Recognition of a DUF1491 family protein by a nanobody

The target was a DUF1491 family protein from Alphaproteobacteria: MVGRKDLSQRGSVTGKKTVGVPIFNLMSRLTTTMLVAGVMAEANQERVTMVLEHRGDNDRGAILVKLENSDGMMRVEARHHDPDKGAVWAAIHQDDWIESHVATGLVEKQMRYDADCWVVAIETSRGTNPFAQYDRDHI

The starting binder was a nanobody (VHH) of 116 residues: EVKLVESGGGLVQPGGSLRLSCAASGSVGILDYMGWYRQTPGKQRDLVADISSDGSTYYGDSVKGRFTISRDNTKNTVYLQMNSLKPEDTAVYYCYGGELYGREYWGQGTQVTVSS

The two are predicted to dock like this:
């Protein structure tokens, strides 16, 4: 069974708006396509290199972000729901920065058991995740 | 905290068999996937096999047909039956497991040596 942790926020991202949800909760219900498009538009304005490596399910696909620093080391992050903090991005590996082949293997495992996930590769000099910034700005 | 503990490694002659086990313990439910990597000194990690909680399996090309992975969800334990072992199977075998999109955990490794 494929996990859907980043879709566990109130109101589900199934594409249907729930009655009575506050405006901030509406931002957490964007389809995955809309969320990725919004982040890419903001990243383009900030001249952040971002590549969509795999398109997943339009409405509810999970998102894996591969961050590459200037040393060529990688982080692989996924979006989680925290009961107190809301959306939280965290690495799906123990070490802080991992080698590229380790990151590739990790993503391949995730996609093998959830083919509906999105994979976005991002070059970052400071290790910042544009998706995490977008969550803070729009939620 | 999830902890993975491997067992069953050792020395065996070519053509022999070994069975590896790895048990997950700690504050965790059934892991979505569990599996094995192996590493020879100076080389990148090589995926051996993994298995999802629903029983779906994946095998690396070099072991397909010789190794069989299985799991017992009630014990949160994965097993690797290794048959027809060859000297090139000599490596440290690392257990791993995790939830999809969550943290992946790794064991400390168990040595398998295939030598006549």

The site comprised a target helix bearing H101, L106, K109, Q110, R112 and Y113, nearby strand residues L64, A78 and H80, and loop residues including A62, I92 to Q94, D114 and C117. The binder met the helix with framework residues and all three complementarity-determining regions (CDRs), while CDR3 also reached the strands and loops. Numbering here is sequential along each chain and follows no antibody scheme.

All complexes were computer models, and all binding outcomes were predictions drawn from them, with nothing measured. Each trial made one mutation in the working design, the best sequence up to that point, and was judged against it.

Trial 1. D50→Y replaced a CDR2 aspartate that formed a salt bridge with target R112 and lay against target Y113, sharing a hydrogen bond with it. By prediction, the mutation left the binder holding the target far less tightly. No reliable pose emerged. Loss of the charge pair and crowding by the ring were both plausible causes.

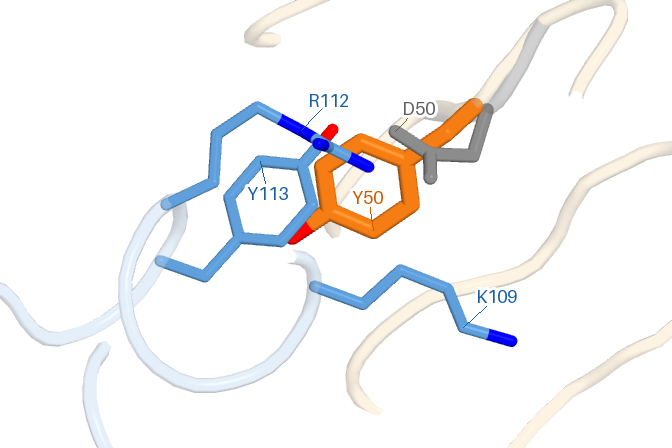
D50→Y overlaid on the earlier pose beside target K109, R112 and Y113, with the old side chain gray, the new one orange and target residues blue. In every panel, a dashed line is a polar contact in that particular model; the text follows the consensus of the predictions, so the two can differ.

Trial 2. E99→W put a large aromatic group in place of a CDR3 glutamate that only grazed target Q110. The predicted effect on binding was negligible, and the mutation was not kept. The tryptophan rested on target D6, and binder Y105 and W106 gained contacts with target Q94, while binder D50 lost its packing against target Y113. The gains and the loss may have offset each other.

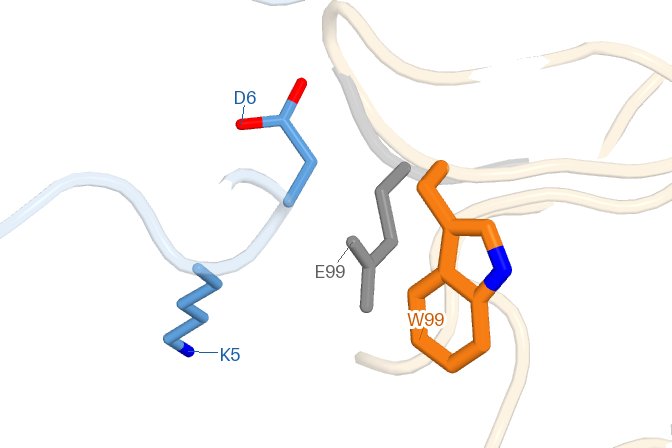
E99→W with target K5 and D6.

Trial 3. Y101→D removed a CDR3 tyrosine that nestled among target A62, L64, A78, D114 and C117, hydrogen-bonding to D114 through its side chain and to target H80 and Q110 through its backbone. Following the mutation, computed binding was greatly reduced. The variant could not be placed with confidence. A short, charged side chain was probably ill suited to this largely nonpolar pocket, where it could also be repelled by D114.

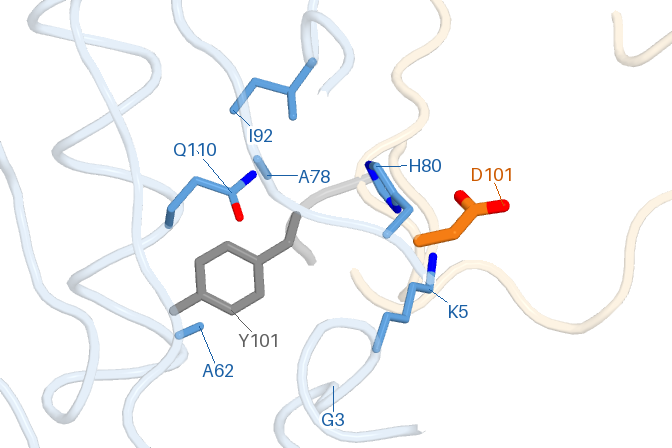
Y101→D overlaid on the earlier pose among target A62, A78, H80, I92 and Q110.

Trial 4. S52→V exchanged a small polar CDR2 residue, which lay against target Y113, for a branched nonpolar one. After the mutation, the binder was expected to bind much as before, so serine stayed. Valine made the same contact, although binder L100 no longer packed against target Q110. The serine hydroxyl therefore seemed dispensable.

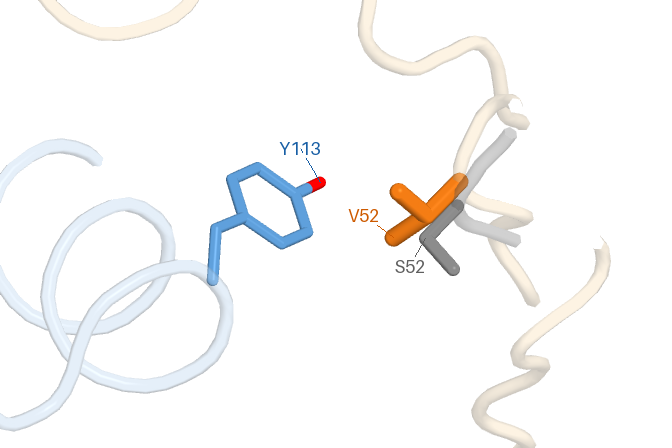
S52→V with target Y113.

Trial 5. E99→D shortened the CDR3 glutamate that brushed target Q110, preserving its charge. The result was a sharp deterioration in predicted binding. No dependable pose was found. The contacts did not explain this, since the glutamate contributed little directly and tryptophan had been tolerated. Aspartate may have altered the preferred shape of the loop.

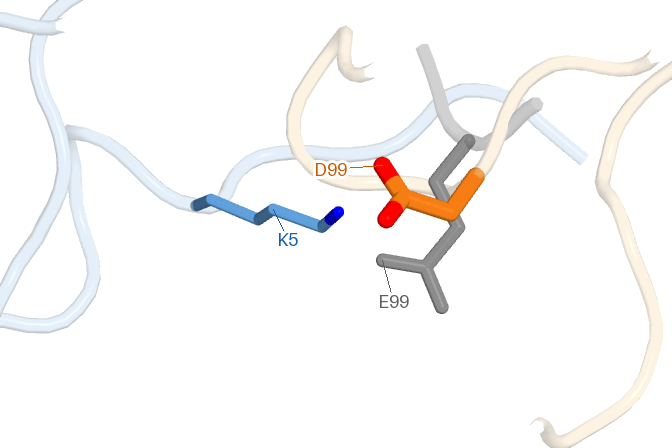
E99→D overlaid on the earlier pose near target K5.

Trial 6. I51→K introduced a positive charge at a CDR2 isoleucine that scarcely reached target Y113. The models suggested that this left the binder holding the target less tightly. They gave no trustworthy pose. This position usually faces the core of a nanobody, so lysine may have unsettled the support for its neighbors, binder D50 and S52.

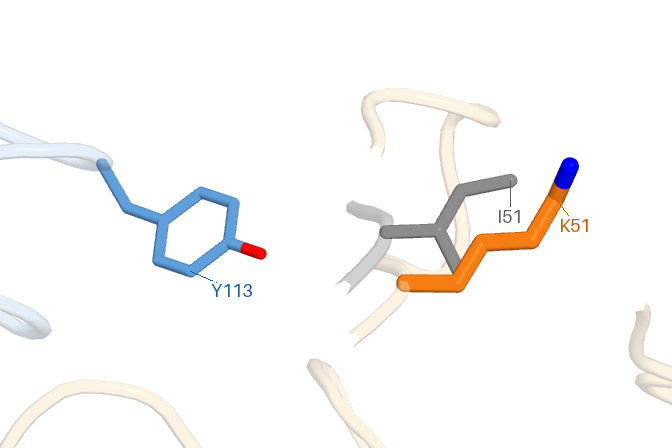
I51→K with target Y113.

Trial 7. D50→G deleted the CDR2 side chain that paired with target R112 and hydrogen-bonded to target Y113. For binding to the target, the prediction was strongly unfavorable. The complex had no well-defined arrangement. Because glycine adds no bulk, the result pointed to loss of the aspartate's interactions, perhaps compounded by a more flexible backbone.

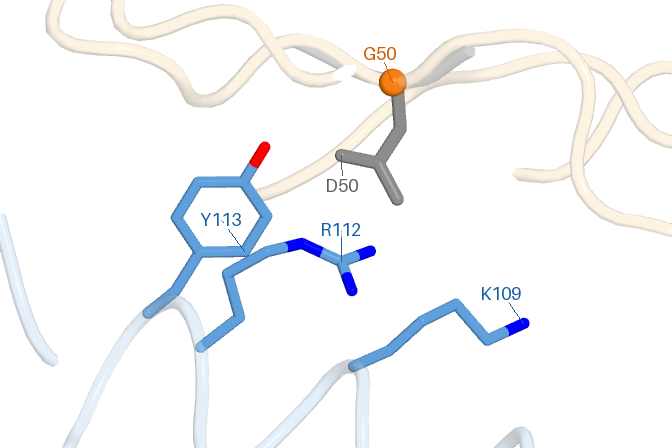
D50→G overlaid on the earlier pose beside target K109, R112 and Y113.

Trial 8. D50→F substituted a nonpolar ring for the same aspartate, the partner of target R112 and Y113. Following this mutation, predicted binding fell steeply. Again there was no credible pose. Phenylalanine, tyrosine and glycine all lack a carboxylate, and its absence was the simplest explanation for their shared outcome.

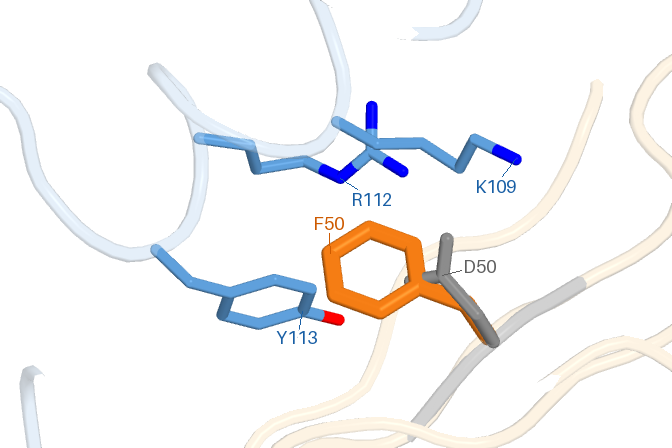
D50→F overlaid on the earlier pose beside target K109, R112 and Y113.

Trial 9. G102→Q added a polar side chain at a CDR3 glycine that lightly touched target H80 and I92. After the mutation, the binder was predicted to bind more tightly, and this variant became the working design. The glutamine only skimmed target V2 and I92, but the binder shifted on the target, and its CDR1 residue Y33 came to rest against target K109. The glutamine's own contacts did not account for the gain, which may have arisen from restraint of the loop or from the altered seating.

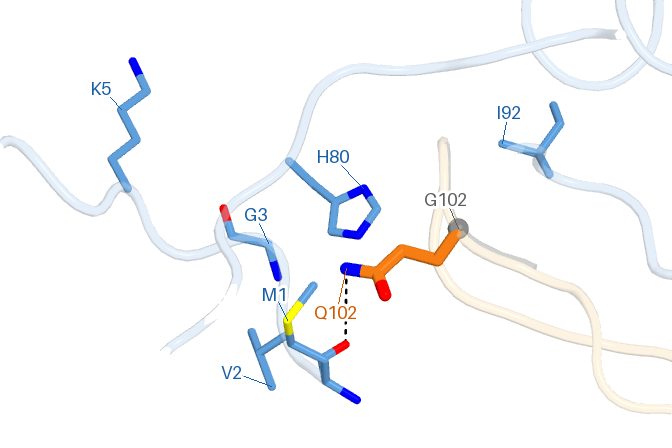
G102→Q with target V2, G3, K5, H80 and I92.

Trial 10. D50→E lengthened by one methylene group the CDR2 acid that engaged target R112 and Y113. The upshot was that modeled binding deteriorated. Glutamate kept the salt bridge, the hydrogen bond and the packing, and binder E104 gained a backbone hydrogen bond with target I92, so the contacts alone gave no reason for the decline. Keeping the charge apparently limited the damage, but the longer chain may have paid in strain or lost freedom to reach the same partners.

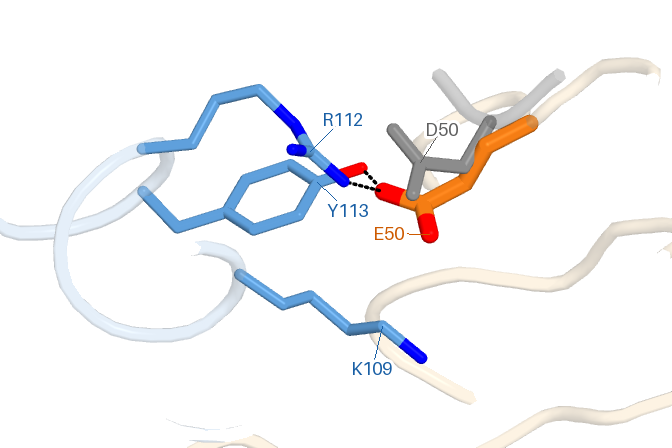
D50→E with target K109, R112 and Y113.

Trial 11. I51→L moved the branch point of the CDR2 side chain that lay at the margin of target Y113. According to the computation, this left the binder less tightly bound. Leucine had no persistent contact with the target, the pose moved, and packing was lost between binder Y33 and target K109 and between binder L100 and target Q110. Taken with the lysine result, this suggested that the shape of isoleucine helped to position the binding surface.

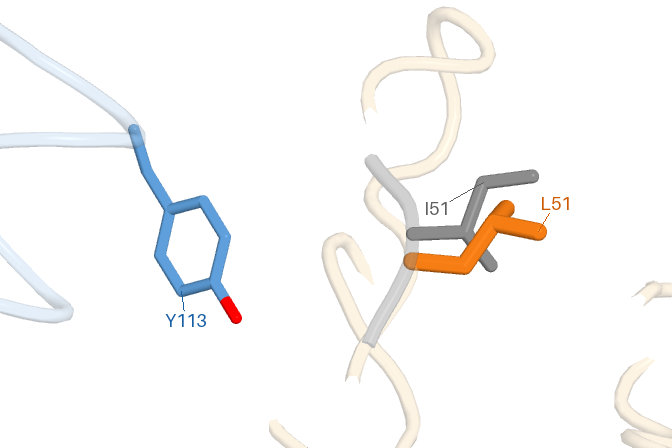
I51→L with target Y113.

Trial 12. Y101→M placed a flexible thioether at the CDR3 position where tyrosine now contacted target A62, L64, A78, Q110, D114 and C117, with a side-chain hydrogen bond to D114 and a backbone one to Q110. Following the mutation, predicted binding was greatly enhanced, and M101 joined Q102 in the working design. Methionine gave up the A78 contact and the D114 hydrogen bond, kept the rest, and added a backbone hydrogen bond to target H80. Binder Y33 traded its packing on target K109 for a hydrogen bond to Q110, while binder E104 gained a backbone hydrogen bond with target I92 and contact with target L106. Being nonpolar, unlike aspartate, and more pliable than tyrosine, methionine probably filled the pocket while letting the surrounding loop settle.

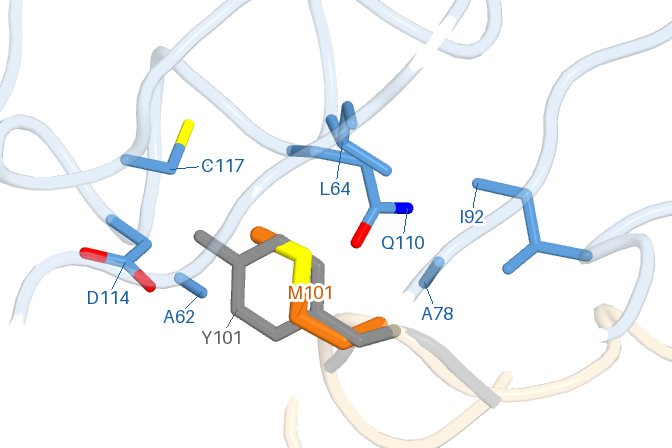
Y101→M among target A62, L64, A78, Q110, D114 and C117.

Trial 13. R103→L replaced a charged CDR3 residue that leaned on target Q94 with a shorter, nonpolar one. Its computed effect on binding was favorable, and it was carried into the working design. Leucine retained the Q94 contact and also lay against target I92 and H93. A compact hydrocarbon side chain likely covered this loop more closely, at a lower cost in shedding water.

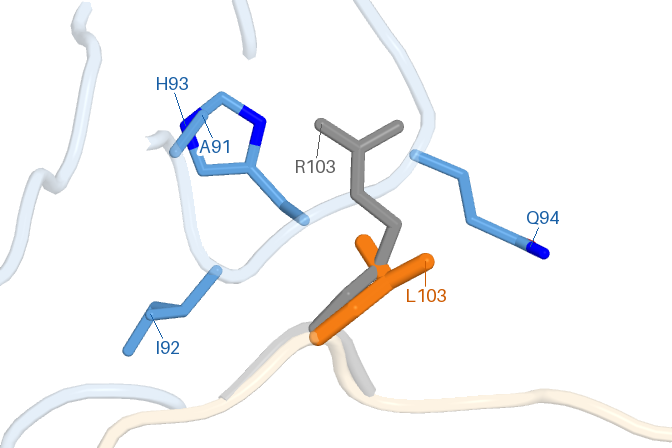
R103→L with target A91, I92, H93 and Q94.

Trial 14. D50→Y was made again, now in a working design whose aspartate had a backbone hydrogen bond to target Y113 in addition to its original contacts with that residue and target R112. After the mutation, the binder was expected to bind far more loosely. No convincing pose resulted. The altered CDR3 apparently could not compensate for losing the CDR2 acid.

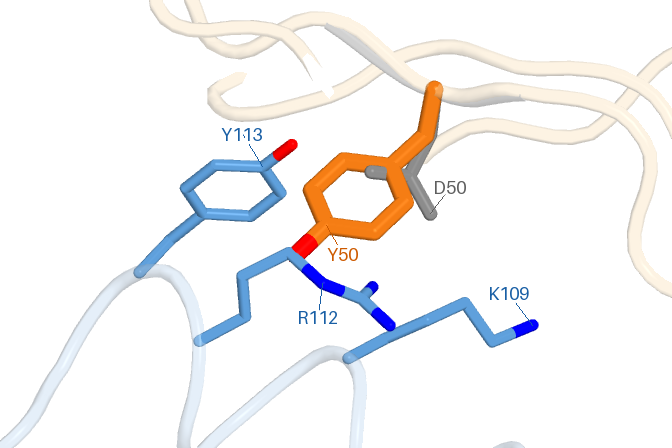
D50→Y overlaid on the preceding design's pose beside target K109, R112 and Y113.

Trial 15. S56→D added a negative charge at a CDR2 serine in glancing contact with target Y113. In sum, predicted binding held steady, and the working design was unchanged. Aspartate made the same marginal contact. The position probably lay too near the rim of the interface for the charge to find a partner.

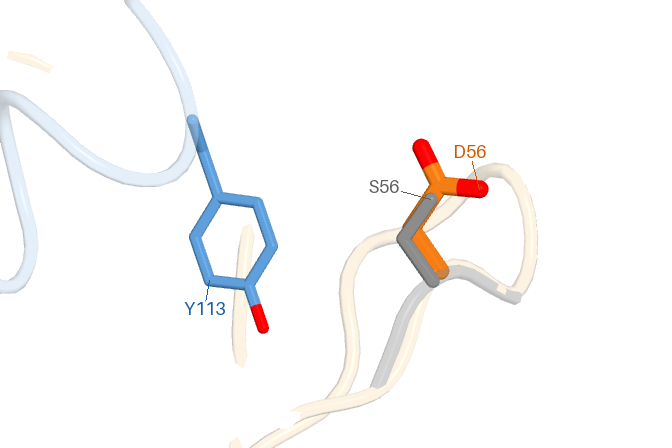
S56→D with target Y113.

Trial 16. Y58→E exchanged a CDR2 tyrosine that rested on target R112 for an acid. The prediction was that this left the binder much less tightly bound. Glutamate still touched R112 but formed no salt bridge with it. Binder Y37 lost its packing against target K109, and binder D50 lost its backbone hydrogen bond to target Y113. The ring had probably given the arginine a broad supporting surface, which an opposite charge could not replace.

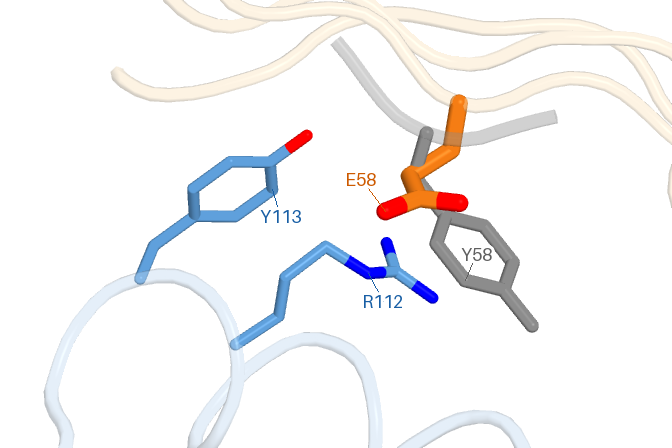
Y58→E with target R112 and Y113.

The best design overall came from trial 13 and carried Y101→M, G102→Q and R103→L, all in CDR3. Its interface was modeled with confidence, and it was predicted to bind far better than the starting binder.

Its sequence was: EVKLVESGGGLVQPGGSLRLSCAASGSVGILDYMGWYRQTPGKQRDLVADISSDGSTYYGDSVKGRFTISRDNTKNTVYLQMNSLKPEDTAVYYCYGGELMQLEYWGQGTQVTVSS

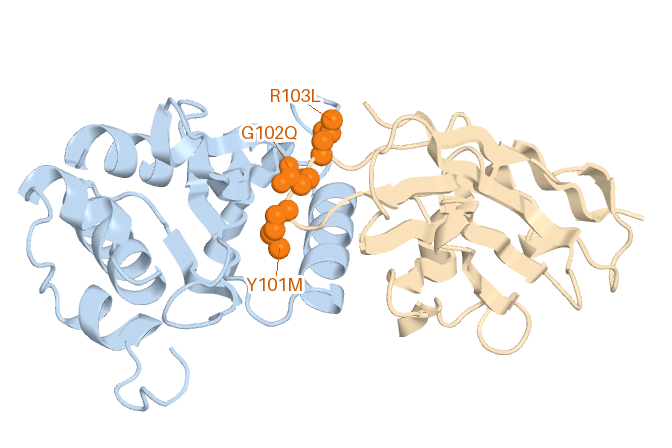
The whole final complex, with the target pale blue, the binder pale orange and the side chains that differ from the start as orange spheres.

The predictions favored a binder that held this target in two places. At the helix, they called for aspartate at binder position 50, paired with target R112 and Y113, and for tyrosine over an acid at position 58. Isoleucine was preferred at position 51 despite having little contact of its own. Binder Y33 and L100 against target Q110 and Y113, binder Y37, Y96 and E104 around target K109, and binder Q44 against target H101 completed this face, although none of them was varied.

At the neighboring pocket and loop, the predictions favored a flexible nonpolar methionine at binder position 101, glutamine over glycine at 102, and leucine at 103 against target I92 to Q94. Valine at 52, aspartate at 56 and tryptophan at 99 were tolerated without benefit. The choices to avoid, on these predictions, were an aromatic residue, glycine or even glutamate at 50, lysine or leucine at 51, glutamate at 58, and aspartate at 99 or 101.